Client: The target is an aminoglycoside phosphotransferase domain-containing protein from Actinomycetes: MHTDLHVDQFLISNDHCVRVIDWGWPSAGAAWVDTALLVIRLILAGHTPAEAEAWAHTVPSFSTTSRDHLAALTSYVAGLWTYRAASGQIPHSHRRARIARDYAAHCVTNASRHHIHV

The starting antibody Fv, with each chain numbered sequentially, is: VH: EVQLQQSGAELVKPGASVKLSCKASGYTFTLSPMHWVKQRPGQGLEWIGLISESAKLEYYNEKFKTRATLTVDKSSSTAYMQLSSLTSEDSAVYYCARSLRRDRSTGFHVWGTGTTVTVSS VL: QIVLTQSPALMAASPGEKVTITCSVSSSVSTNYLHWYQQKSETSPKPWIYGTSNLDSGVPIRFSGSGSGTSYSLTISSLEAEDAATYYCQQNESLPYTFGGGTKLEIK

Predicted structure:
Amino acid sequence: MHTDLHVDQFLISNDHCVRVIDWGWPSAGAAWVDTALLVIRLILAGHTPAEAEAWAHTVPSFSTTSRDHLAALTSYVAGLWTYRAASGQIPHSHRRARIARDYAAHCVTNASRHHIHV
Amino acid sequence: EVQLQQSGAELVKPGASVKLSCKASGYTFTLSPMHWVKQRPGQGLEWIGLISESAKLEYYNEKFKTRATLTVDKSSSTAYMQLSSLTSEDSAVYYCARSLRRDRSTGFHVWGTGTTVTVSS
Amino acid sequence: QIVLTQSPALMAASPGEKVTITCSVSSSVSTNYLHWYQQKSETSPKPWIYGTSNLDSGVPIRFSGSGSGTSYSLTISSLEAEDAATYYCQQNESLPYTFGGGTKLEIK
């Protein structure tokens, strides 16, 4: 799969997600990261991105997080879940990987629109 | 399979309140949000709002925000919409609707039977 | 908020004709979040097409949907009498969710 970096080095957990993503990352990113991961879980449960983000914007740390950071995090999660599904590590995980990819694309599009309008 | 059974027709006076119910059955469905939609006679569809117990979230169309209250009773699988300060413009059929979890679909897959509310003096 | 404008509001066509109903959207929406419903008189709306082009269960293959951005359509390749209904488009890309004004399709 990878050349110089193992997938396990990008673990998604409160502690490990903060530690792995902390390369040049702002020190208080843990709260918005947890909120962003819950957005993905809400979408898995049947919410649209708009509904899940409406909830997330009630959390102050999320509402002030840059669109670029959210696009980066969601792209990382989409890549990880796609890899785990393709490699057979997690049975019946293709649906969640696809949902994560769709949400990452949504976030990337939003970040791109903001750059254009800035 | 998921079904949404709504309460019976309501005849109410202007200024009163009404509380409509929507009972979900078919417990193999996801915990997706419940939506409410208004349709005046011979008119189109107007989205009122949503309630999600899993997200602890209610979101209202601004038009209804001050008069509508959405709630859920988890133990009975029943969603409610209370609409206050009724006027003749509130005479309509009210639907509950729910999106079933699908790979890429978020549309309203299941619609309730509808409750007719008539506001007359 | 996003306004959906359907055209025509009312139309009539003969059995066997090709019918196209359009839905113009005031701001671009992703194809995942544009849906169509069929409603017959005195019944609840039925899910018909989801995510622009995916037929819901039980929808005849003579129906199709297409579009992107701000322009979407529902097409019936060969009209049948049972297709007489009102068709609504809907977006759930942005809150508040909105519906088109509807297209009432009648059989000549």

Consultant: Every structure and binding effect here is a computational prediction, not a measurement.

Client: What happens to predicted affinity when heavy R104Y is introduced?

Consultant: Predicted affinity rises. In CDR-H3, the arginine forms a salt bridge with target D102 but sits against the like-charged R98. Tyrosine instead packs against target I43, P49, I99 and D102. An uncharged side chain probably suits this partly hydrophobic patch better. This variant becomes the template.

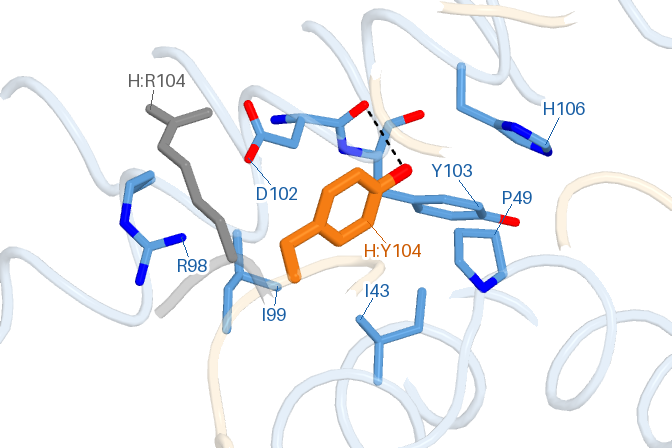
Heavy R104Y, old side chain in gray and new in orange, with target residues including I43, P49, R98, I99 and D102 in blue. In every panel, a dashed line is a polar contact in that particular model; some don't hold up in repeat predictions, and the text doesn't count them.

Client: Is heavy S32L with heavy S105R expected to let the binder engage the target more strongly?

Consultant: Yes, more strongly, by prediction. In CDR-H1, serine only grazes target A45 and G46, whereas leucine rests on G46 and H47. Heavy 105 goes from no stable contact to an arginine near target R98. Heavy L57 and R102 also gain packing on target A54 and A45, respectively. The leucine looks the likelier contributor, though this round cannot separate them. Both mutations join the template.

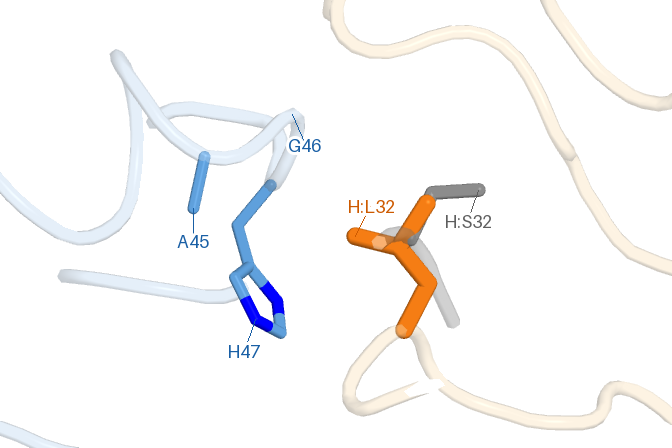
Heavy S32L with target A45, G46 and H47.

Client: Is the heavy Y59L variant predicted to bind more weakly than the template, or more strongly?

Consultant: Probably neither; the predictions are roughly equal. This CDR-H2 tyrosine brushes target A54, and leucine fits more closely against it, apparently to little benefit. The template keeps tyrosine.

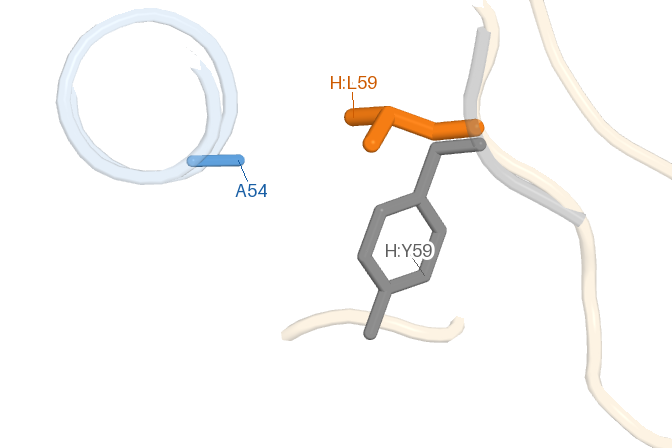
Heavy Y59L by target A54, with the earlier binder overlaid on the new pose.

Client: Is heavy D103N likely to hurt the interaction?

Consultant: No, the modelled interaction stays about the same. Either residue makes only glancing contact with target G46 and R95, so the negative charge seems dispensable in this template. Aspartate stays.

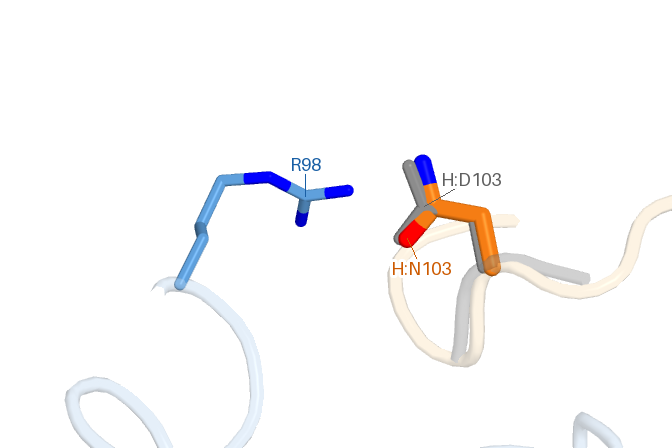
Heavy D103N near target R98, with the earlier binder overlaid on the new pose.

Client: Heavy L32Y with light E93D: good idea or bad idea for predicted binding?

Consultant: Bad idea; predicted binding drops sharply. In the template, heavy L32 packs against target G46 and H47, while light E93, in CDR-L3, skims A50. The variant cannot be placed reliably on the target. Tyrosine might be too bulky there, but either mutation could be responsible. Neither is kept.

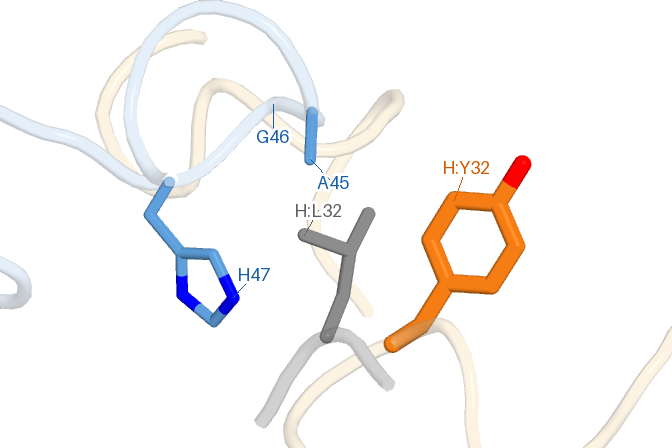
Heavy L32Y overlaid on the template's pose, with target A45, G46 and H47.

Client: What happens to computed affinity with heavy R105Q?

Consultant: Predicted affinity holds steady. Glutamine removes the like charge near target R98 but finds no lasting contact, and heavy Y104 loses its packing on target I99. That this swap is tolerated suggests heavy S32L supplied the earlier gain. The template is unchanged.

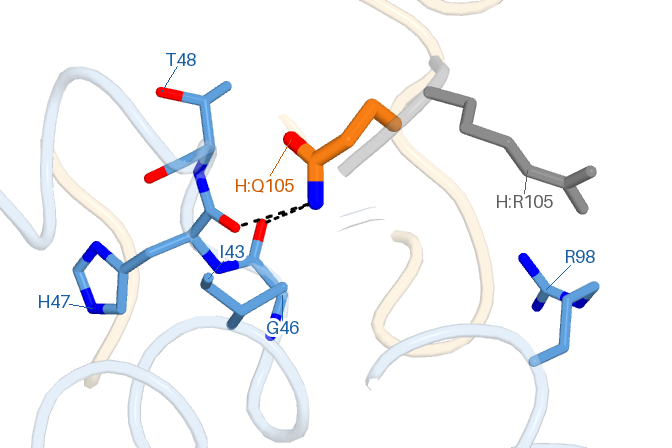
Heavy R105Q with target residues including H47, T48 and R98.

Client: Is heavy Y104K expected to make the binder engage more strongly?

Consultant: No, less strongly, in the prediction. The template's tyrosine lies against target I43, T48, P49, I99 and D102, and hydrogen-bonds to D102. Lysine holds no consistent contact. A flexible, positive side chain is probably a poor match for a hydrophobic patch beside target R98. Tyrosine stays.

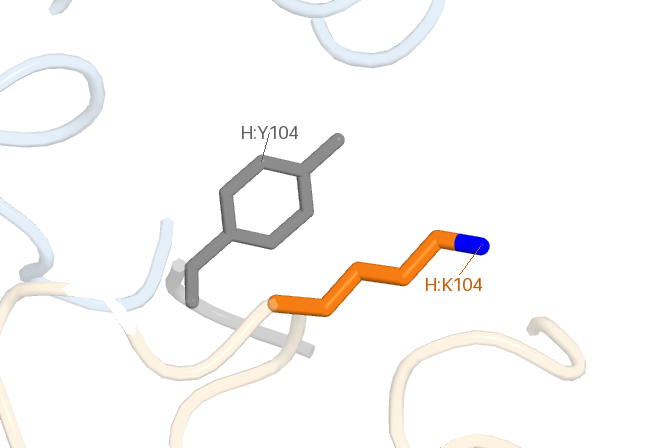
Heavy Y104K with the earlier binder overlaid on the new pose and no target residue near enough to draw.

Client: Would the predicted binding of the heavy R101S variant be weaker than the template's, or stronger?

Consultant: The two are expected to bind about equally. Arginine and serine both just reach target G46, so this CDR-H3 side chain appears to contribute little. The template retains arginine.

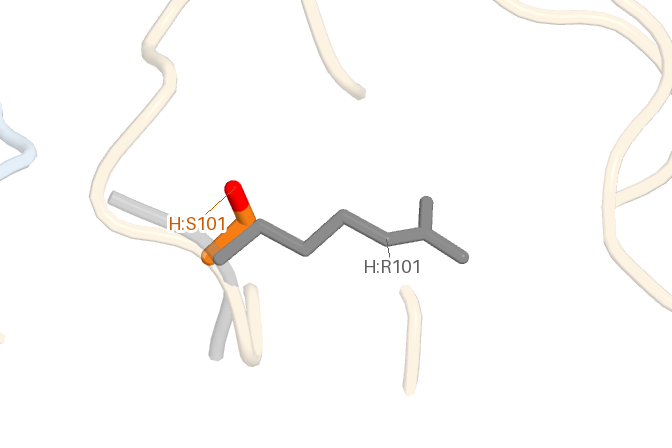
Heavy R101S with the earlier binder overlaid on the new pose and no target residue within drawing range.

Client: Is heavy Y104R likely to hurt?

Consultant: Yes, it is predicted to hurt a great deal. Tyrosine's packing and its hydrogen bond to target D102 give way to a complex with no dependable arrangement. Like lysine, arginine may be repelled by target R98, though the starting design does accommodate it, so the size of the drop is unexplained. The mutation is discarded.

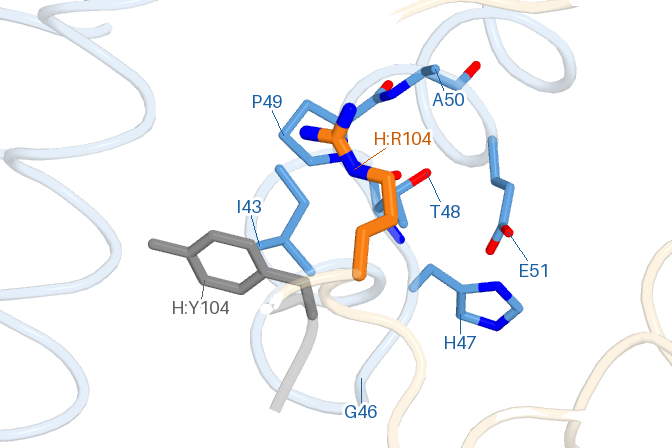
Heavy Y104R overlaid on the template's pose, with target residues including I43, H47, T48 and P49.

Client: Light S94V: good idea or bad?

Consultant: Neither, really; computed binding holds steady. Serine and valine both sit at the fringe of target A50, so the added hydrophobic surface in CDR-L3 seems to go unused. Serine stays.

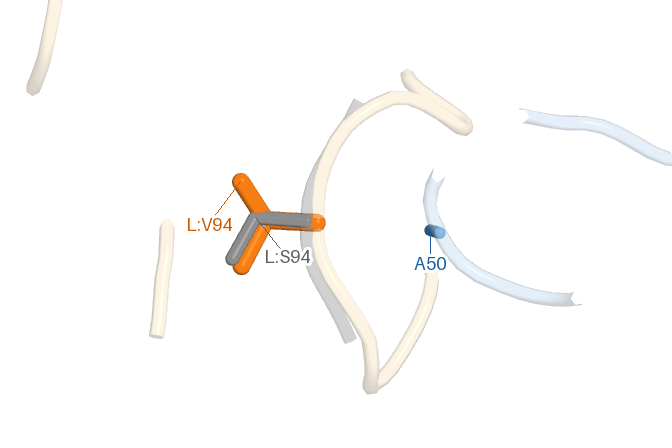
Light S94V beside target A50.

Client: What does heavy R105F do to modelled affinity?

Consultant: Predicted affinity barely moves. Phenylalanine removes the charge near target R98 and settles against D102. However, heavy Y104 loses its hydrogen bond to target D102, and heavy R102 comes off target A45. The gains and losses may cancel, and the template stands.

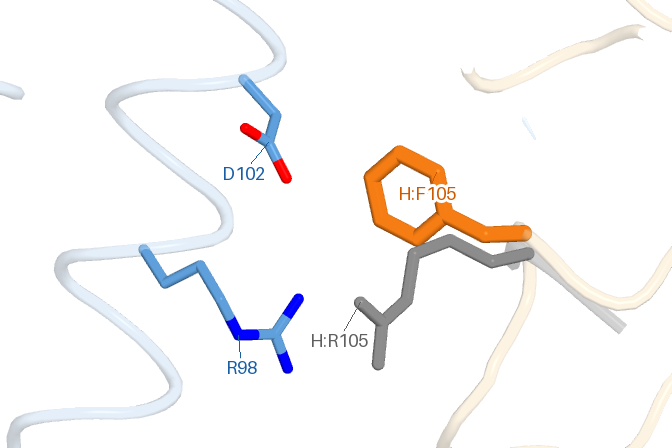
Heavy R105F with target R98 and D102.

Client: Will light N92H with light Y97F strengthen the predicted engagement?

Consultant: No, the modelled binding is far weaker. In CDR-L3, N92 only brushes target T48 and A50, while histidine packs on T48 and hydrogen-bonds to E51. Light Y97 hydrogen-bonds to target T48 and E51; phenylalanine lacks the hydroxyl and only packs against A50 and E51. Heavy H35 and Y104 gain hydrogen bonds to target E51 and R98, respectively. Losing the hydroxyl is a plausible cause of the drop, but neither mutation is isolated. Both are left out.

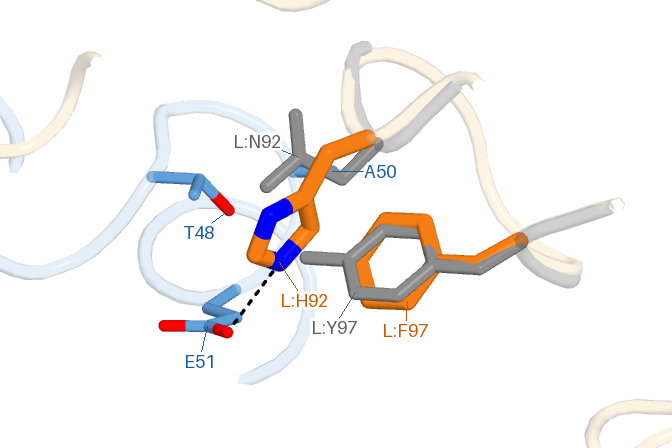
Light N92H and Y97F by target T48, A50 and E51, with the earlier binder overlaid on the new pose.

Client: Is the heavy A55L variant expected to bind more weakly than the template, or more strongly?

Consultant: More strongly, the prediction says. This CDR-H2 alanine hardly reaches target W55, whereas leucine nestles against L42, H47 and W55, probably filling a hydrophobic gap. Other contacts shift: target T48 gains packing from heavy T106 and light N92, heavy R101 replaces R102 on target A45, and heavy Y104 slips off target I43. Heavy R102 also loses its backbone hydrogen bond to target R95. The template takes the leucine.

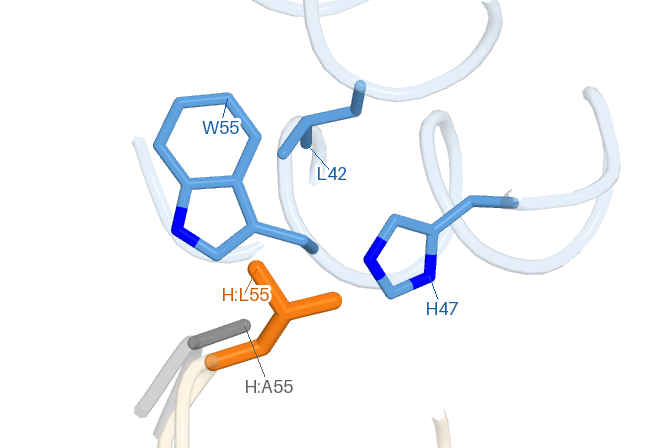
Heavy A55L with target L42, H47 and W55.

Client: Is heavy Y104V likely to harm the interaction?

Consultant: No, the predicted interaction is much the same. In this template, tyrosine packs against target R98 and I99 and hydrogen-bonds to R98. Valine only grazes target I43, H47 and P49, while heavy R102 recovers its contacts with target A45 and R95. Avoiding positive charge may therefore matter more than having a ring, although the lysine and arginine results come from earlier templates. Tyrosine stays.

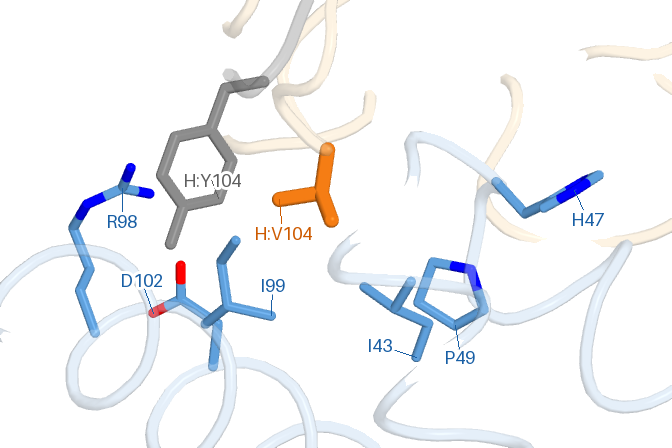
Heavy Y104V with target I43, H47, P49, R98, I99 and D102.

Client: Heavy S99R: good idea or bad idea?

Consultant: Good idea; predicted affinity rises. This CDR-H3 serine has no persistent contact. Arginine forms a salt bridge with target E51, hydrogen-bonds to the G46 backbone and lies along T48. Its length and charge seem well matched to this acidic spot. Heavy Y104 also regains target I43 and light S27 engages target R113, while heavy T106 and light N92 lose their packing on target T48. The arginine is carried forward.

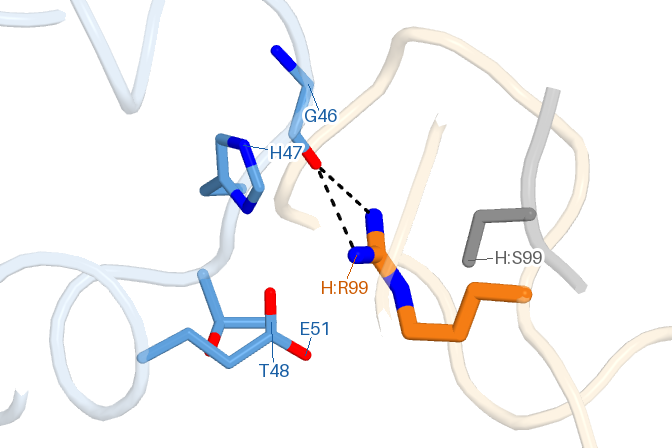
Heavy S99R with target G46, H47, T48 and E51.

Client: Which design is best overall?

Consultant: The one combining heavy S32L, A55L, S99R, R104Y and S105R. It is predicted to bind far better than the start, with a confidently modelled interface: VH: EVQLQQSGAELVKPGASVKLSCKASGYTFTLLPMHWVKQRPGQGLEWIGLISESLKLEYYNEKFKTRATLTVDKSSSTAYMQLSSLTSEDSAVYYCARRLRRDYRTGFHVWGTGTTVTVSS VL: QIVLTQSPALMAASPGEKVTITCSVSSSVSTNYLHWYQQKSETSPKPWIYGTSNLDSGVPIRFSGSGSGTSYSLTISSLEAEDAATYYCQQNESLPYTFGGGTKLEIK

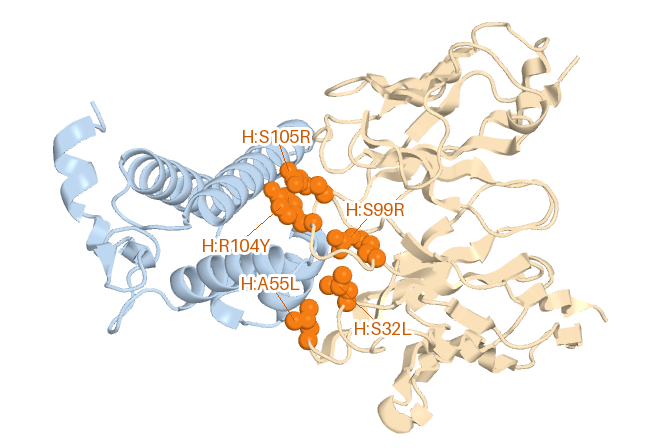
The final complex, target in pale blue and binder in pale orange, with side chains that differ from the start as orange spheres.

Client: What does this target want from a binder?

Consultant: The predictions favor a grip on the target's G46–T48 loop and its flanking helices. They favor leucine at heavy 55 against target L42, H47 and W55, and probably at heavy 32 against G46 and H47. Target E51 suits hydrogen-bond donors and positive charge: arginine at heavy 99, alongside heavy H35 and light Y97. Heavy 104 does best uncharged, with tyrosine covering target I43, P49 and I99, and valine tolerated.

They disfavor lysine or arginine at heavy 104, and the pairs heavy L32Y with light E93D and light N92H with Y97F. The substitutions tried singly at heavy 59, 101, 103 and 105 and light 94 make little predicted difference.